# Designing a nanobody against a DUF5069 domain-containing protein

Target, a bacterial DUF5069 domain-containing protein: MKNVGLRSPSEQVGGFVYFGRMVDQMRAHASGQLPPDYQANLGKGLDELCVNFLGVSYNLVVQYVSEGLSDEAILQSCFGMGHRPSEAEIYNLHVERIHA

Starting nanobody, numbered sequentially along its chain: QVQLQESGGGSVQAGGSLRLSCVASGSTFSDYEMDWYRQAPGKQRELVAGINTDGRTNYGDFVKGRFTISRDNAKNTVYLQMDSLKPEDTAVYYCAAIYETPGGGFTLYWGHGTQVTVSS

This is the structural model for those sequences.
């Protein structure tokens, strides 16, 4: 479990915690390397909070991953389609993980 | 359950250095990701640095190479070496411990915080 190769939820992409972890899970799933218990949780919990902050659907992000985009390119595409979170919204994502 | 206690805060002049420590008790320390957060008056808490169970580190953009996180699993301690301190670094610094549960869930524990004050 600890050696799944996924980034920590605290690692940032473009100043956003968790986004990199979510994308790692998507990439691992696409390559058949995501364990079943992780698969059961895809799109739920913090994944759902993350995409709601960005104003996009989970499956849209999966589509960007399937297109081979980099982390930053995916994030910028989400900003174009959805919502650029404020610092306050980013802090609330941190707090929910902290108190969960 | 893990309990966290920070130390090493204090007052320094701009350009100075401080080393923060956070001692963990009550659990197997090597299983936790350890983070430092900070919160200045009137501002929201923000990530300063994190160190994974395998030793990989990450830093907030504002750090710009001035701070270094490290851990000593034998001492159940995480450190934050802060160099080239600026007045804007003035904040309460919090230690946090993160445990990943099966299936990608997380449990997070906070320390009590230690004050860092940087005067010009």
């Amino acid at each position: 479990m600890k050696n799944v190769g996924l980034r920590s939820p605290s690692e940032q992409v473009g100043g956003f915690v968790y986004f990199g972890r979510m994308v790692d899970q998507m990439r691992a799933h696409a390559s058949g390397q995501l364990p079943p218990d992780y698969q059961a949780n895809l799109g739920k919990g913090l994944d759902e909070l993350c995409v709601n902050f960005l104003g996009v659907s989970y499956n849209l992000v999966v589509q960007y991953v399937s297109e081979g985009l980099s982390d930053e390119a995916i994030l910028q595409s989400c900003f174009g389609m959805g919502h650029r979170p404020s610092e306050a919204e980013i802090y609330n994502l941190h707090v929910e993980r902290i108190h969960a | 359950q893990v309990q966290l206690q920070e130390s090493g805060g204090g007052s320094v002049q701009a350009g100075g250095s401080l080393r923060l420590s956070c001692v963990a008790s009550g659990s197997t320390f090597s299983d936790y990701e350890m983070d430092w957060y900070r919160q200045a008056p009137g501002k929201q808490r923000e990530l300063v640095a994190g160190i994974n169970t395998d030793g990989r580190t990450n830093y907030g953009d504002f750090v710009k190479g001035r701070f270094t996180i490290s851990r000593d699993n034998a001492k159940n301690t995480v450190y934050l070496q802060m160099d080239s301190l600026k007045p804007e670094d003035t904040a309460v610094y919090y230690c946090a411990a993160i445990y990943e549960t099966p299936g990608g869930g997380f449990t997070l524990y906070w320390g009590h915080g230690t004050q860092v004050t940087v005067s010009s």

All structures and binding outcomes here are computed, not measured.

## The CDR3 loop

The first mutant combines F106→W and L108→I in the binder's CDR3, where F106 rests against target P9 and L46, and L108 against target I98. It is expected to be a weaker binder, so the starting design remains the parent sequence. The model cannot place the mutant reliably, which leaves unclear whether the larger ring or the altered branching is responsible.

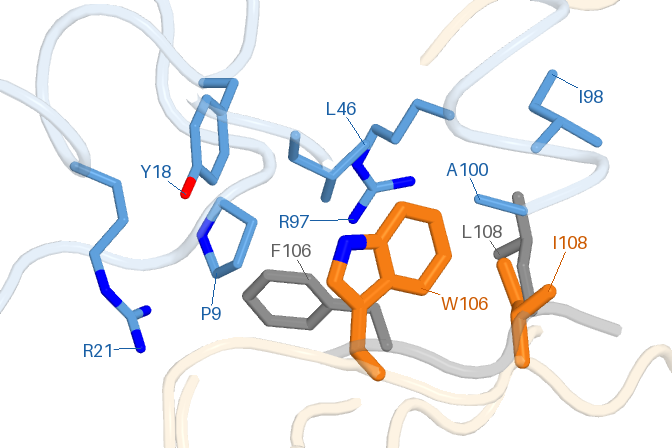
F106→W and L108→I near target P9, L46 and I98, with old side chains in gray, new ones in orange and target residues in blue. In every panel, a dashed line is a polar contact in that particular model; the text counts only contacts that most of the models share.

P102→G removes a CDR3 proline that only grazes target D37. The edit is predicted to be tolerated, with no gain, and is not kept. Glycine brushes target D37 and N41, and the rigid proline ring appears dispensable.

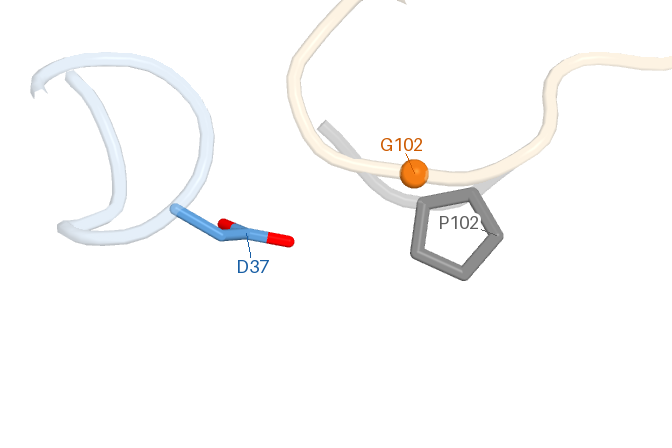
P102→G beside target D37.

P102→Q replaces the same lightly engaged proline with a longer, polar side chain. The score is about level, and the parent sequence stays. Glutamine lies more firmly against target D37, but this site seems fairly indifferent to its side chain.

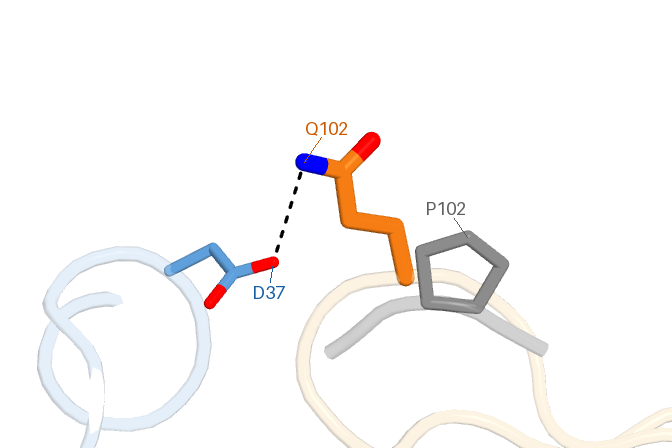
P102→Q beside target D37.

## The contacts with target S10 and I98

D35→S shortens a CDR1 aspartate that hydrogen-bonds to target S10. By the model, this mutant is less likely to bind, and it is dropped. No dependable pose emerges, so the contacts cannot explain the loss.

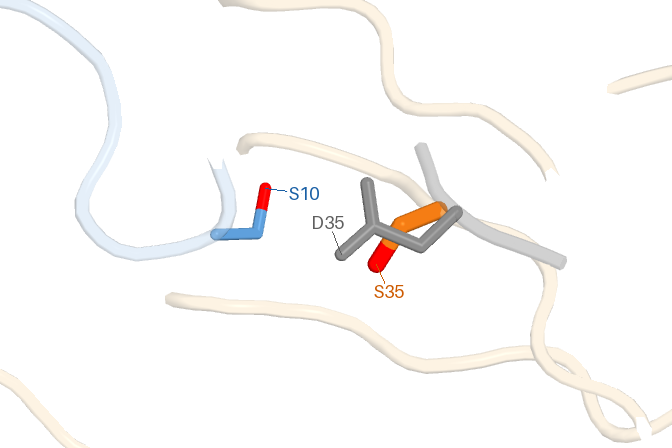
D35→S beside target S10.

L108→M puts a flexible hydrophobic chain where leucine meets target I98. It is predicted to be tolerated without advantage, and leucine stays. Methionine makes the same contact, as suits a residue of similar size and character.

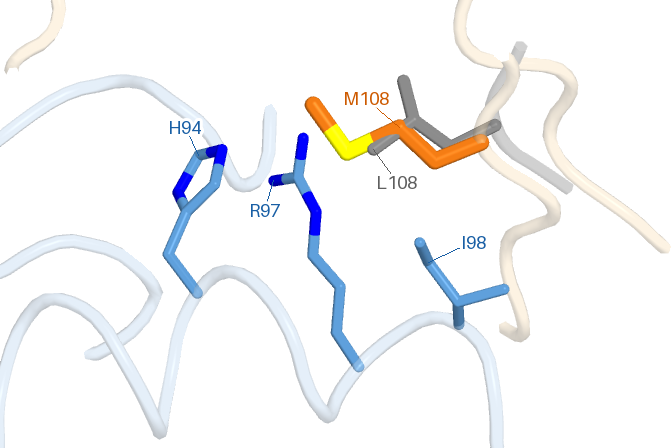
L108→M near target H94, R97 and I98.

L108→W replaces that contact on target I98 with a large aromatic ring. The mutant is expected to be a stronger binder and becomes the parent sequence. Tryptophan lies against target P9, L46 and R97, while binder Y99 gains contact with target M1. The broad ring probably covers nonpolar surface that smaller side chains miss.

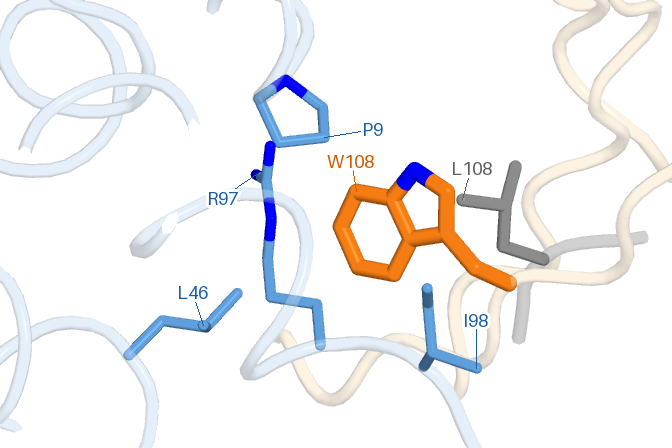
L108→W among target P9, L46, R97 and I98.

D35→T returns to the aspartate bonded to target S10. The score hardly changes, and the edit is not carried forward. Threonine only skims S10, and binder Y99 loses target M1. The hydrogen bond therefore seems inessential. Threonine may fill the site better than serine, though the two are tested in different parent sequences.

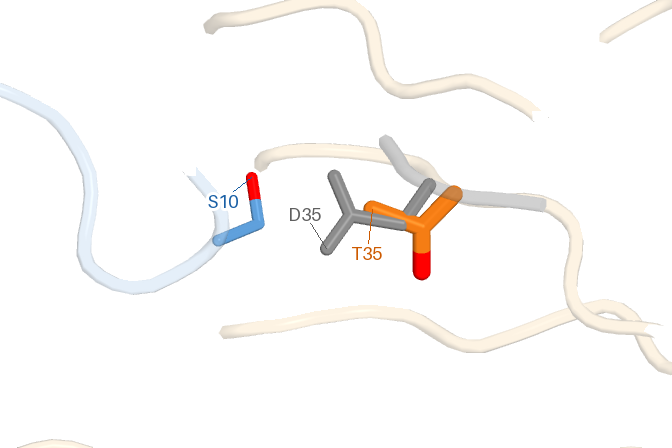
D35→T beside target S10.

## The CDR2 face

N58→H changes a CDR2 asparagine that sits against target E11. The edit is predicted to be advantageous and joins the parent sequence. Histidine keeps the E11 contact and adds a hydrogen bond to target S10, so a polar ring plausibly suits this polar patch. The gain comes even though binder R56 loses its salt bridge to target E11, and binder Y99 and W108 lose target M1 and P9, respectively.

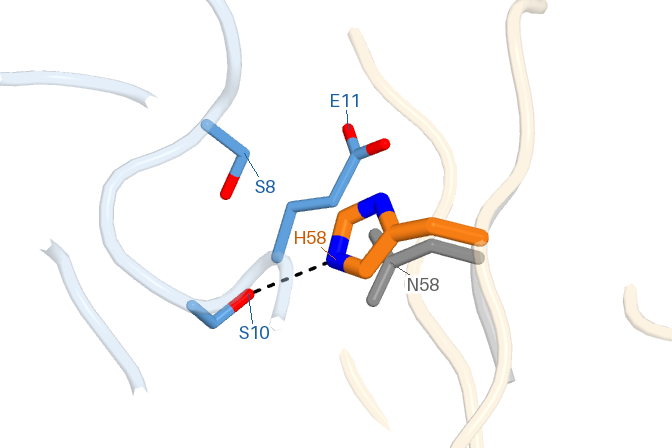
N58→H near target S8, S10 and E11.

The next mutant pairs T53→L with H58→L. Binder T53 has only a glancing contact with target N3, while H58 engages target S10 and E11. The result is far inferior by the score and is discarded. The pose shifts, L53 finds no lasting partner, L58 merely brushes target S8 and E11, and binder E33 loses a hydrogen bond to target S10. Nonpolar side chains probably fit this face poorly, but the edits cannot be separated.

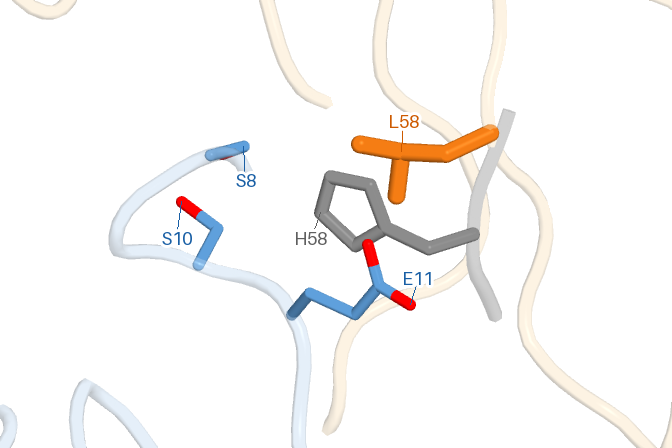
H58→L near target S8, S10 and E11.

## Around target R21

E100→L and G104→D are made together in CDR3. Binder E100 forms a salt bridge with target R21 and both hydrogen-bonds to and leans on target Y38, while G104 lightly touches the same pair. The combination is predicted to be severely damaging and is not kept. L100 instead meets target P9, D104 meets target G45, and the backbone of binder G103 loses its bond to target N41. Removing the salt bridge, crowding the glycine-rich loop, or both could be the cause.

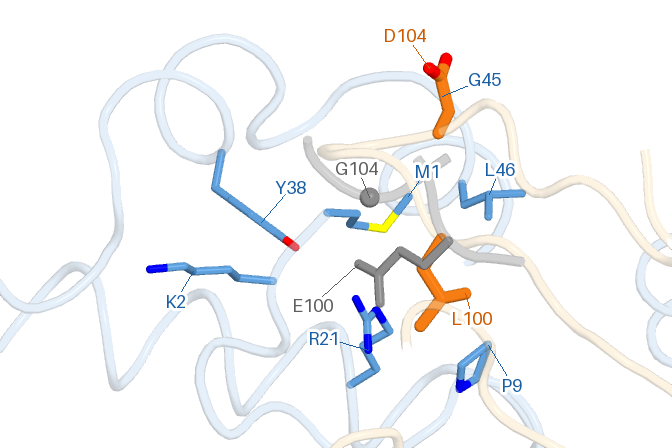
E100→L and G104→D near target P9, R21, Y38 and G45.

E33→Y in CDR1 comes with E100→D in CDR3. Binder E33 hydrogen-bonds to target S8 and S10, and E100 holds target R21 and Y38. By the model this mutant is more likely to bind, and both edits enter the parent sequence. D100 preserves the glutamate's interactions. Y33 lies along target R7, S8 and P9 and hydrogen-bonds to target R21 and the backbone of L6. Tyrosine may suit this loop because it offers both a flat surface and a hydroxyl group.

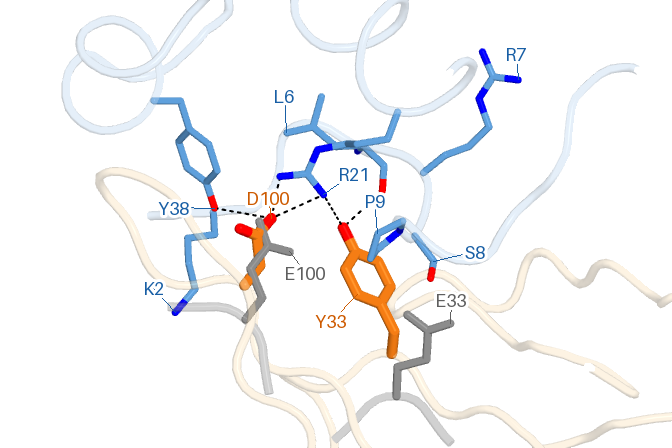
E33→Y and E100→D near target L6, R7, S8, P9, R21 and Y38.

Y33→E takes that ring off the target's L6–P9 stretch and R21, leaving binder D100 in place. The reversal is expected to give a weaker binder, so tyrosine stays. Of that stretch, glutamate reaches only S8. This isolates a benefit from Y33, probably through its wider coverage, without establishing any advantage for D100 over E100.

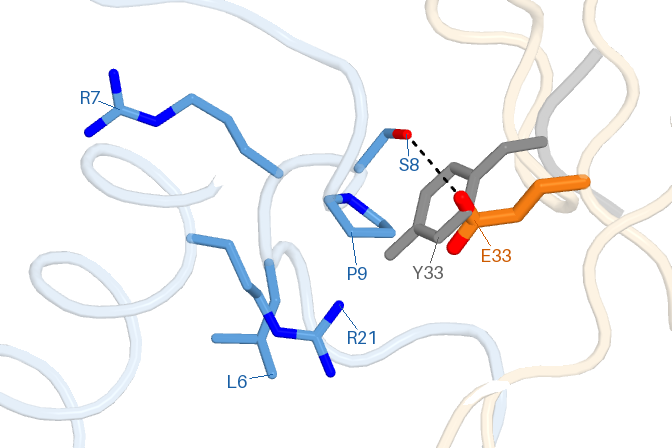
Y33→E near target L6, R7, S8, P9 and R21.

## The target's N-terminus and the CDR3 site

D31→E in CDR1 is combined with P102→G. In the parent sequence, D31 has no persistent target contact and P102 rests on target D37. The mutant is superior by the score, and both edits are carried forward. E31 hydrogen-bonds to the backbone of target M1 and lies against K2. G102 makes only light contacts, while the backbone of neighbouring G103 gains a bond to target R21 and loses one to D37. Since P102→G alone was neutral earlier, glutamate's extra reach is a plausible explanation, but the edits may work together.

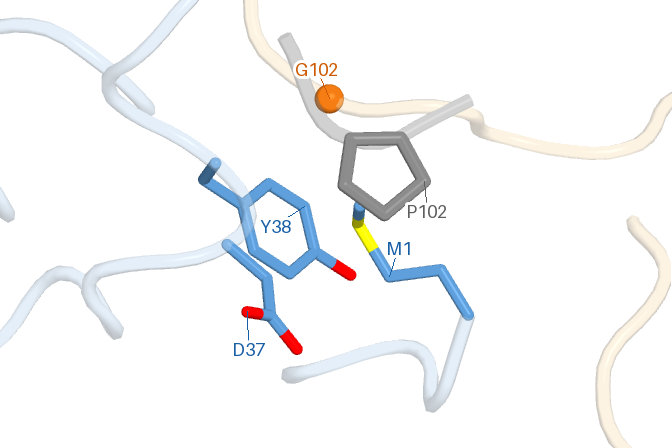
P102→G near target M1, D37 and Y38, with the old binder laid onto the new pose.

F106→L swaps an aromatic ring, now nestled among target P9, Y18, R21 and L46, for a smaller aliphatic group. The edit is predicted to be damaging, and phenylalanine is retained. Leucine keeps the other partners but misses R21, and binder E31 and Y33 lose their bonds to the target backbone. Phenylalanine's size and flat shape probably match this pocket better.

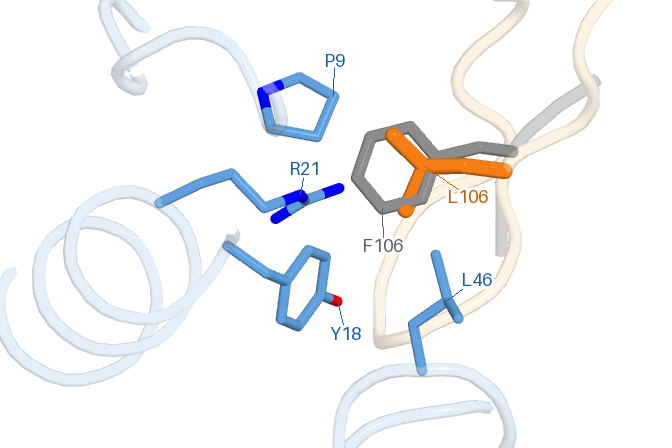
F106→L among target P9, Y18, R21 and L46.

D100→L removes the acid that pairs with target R21 and rests against target Y38. This mutant is expected to be a much weaker binder and is dropped. Leucine makes only faint contact with target K2, R21 and Y38, and binder E31, N52 and Y99 lose hydrogen bonds to the target backbone. Both acids work at this position and both leucine mutants fare badly, which suggests that the salt bridge anchors the loop.

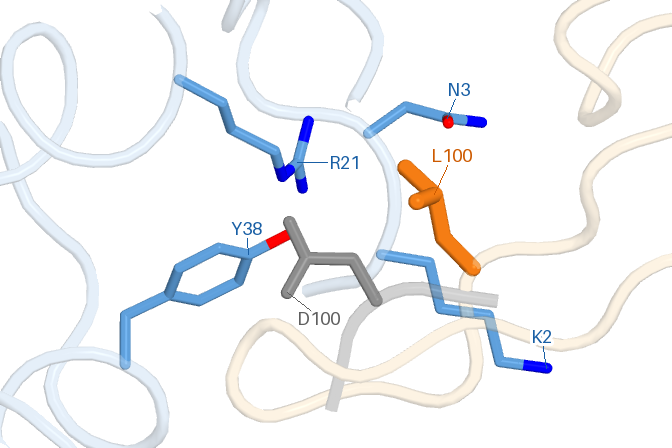
D100→L near target K2, N3, R21 and Y38.

T101→I alters a CDR3 threonine that grazes target M1, D37 and N41. It is predicted to be tolerated but brings no improvement, so the parent sequence stands. Isoleucine still only skims D37 and N41, probably too lightly for its extra hydrophobicity to help.

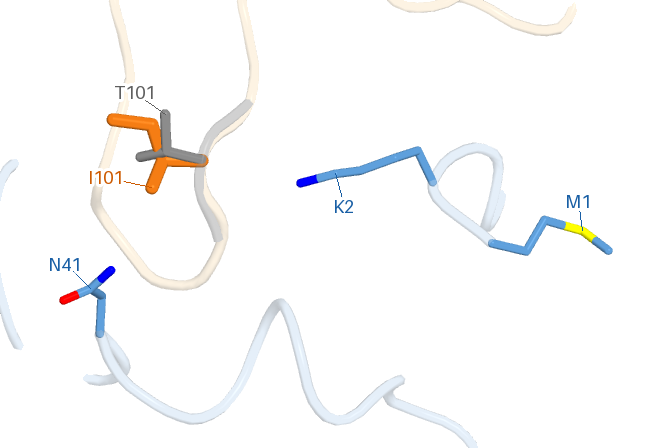
T101→I near target M1, K2 and N41.

## The assembled interface

The best design carries D31→E, E33→Y, N58→H, E100→D, P102→G and L108→W. It is far superior to the start by the score, and its interface is predicted with confidence.

Final nanobody: QVQLQESGGGSVQAGGSLRLSCVASGSTFSEYYMDWYRQAPGKQRELVAGINTDGRTHYGDFVKGRFTISRDNAKNTVYLQMDSLKPEDTAVYYCAAIYDTGGGGFTWYWGHGTQVTVSS

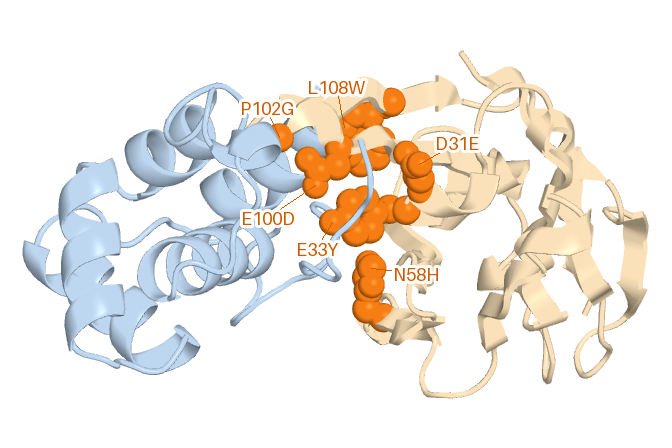
The final complex, with the target in pale blue, the binder in pale orange and side chains that differ from the start as orange spheres.

## What the predictions favor

The predictions favor an acid, aspartate or glutamate, at binder position 100 to pair with target R21. They also favor aromatic residues nearby: tyrosine at 33 along the target's L6–P9 loop, and phenylalanine at 106 among target P9, Y18, R21 and L46. Tryptophan is preferred at 108, although it is not among the main contacts in the final model, so its role is less certain.

The polar parts of the target appear to want hydrogen-bonding partners. Histidine at binder position 58 serves target S10 and E11, and glutamate at 31 reaches target M1 and K2, though its benefit is seen only alongside G102. Binder G103 and G104 bond to the target through their backbones, while framework residues Y37, Q44, R45 and W110 cover the target helix bearing Y91, V95 and I98.

Binder positions 101 and 102 accept the substitutions tried, and position 35 takes aspartate or threonine. The predictions argue against leucine at 100 or 106, serine at 35 and a return to glutamate at 33. They also disfavor the pairs F106→W with L108→I, T53→L with H58→L, and E100→L with G104→D, without showing how much each edit contributes.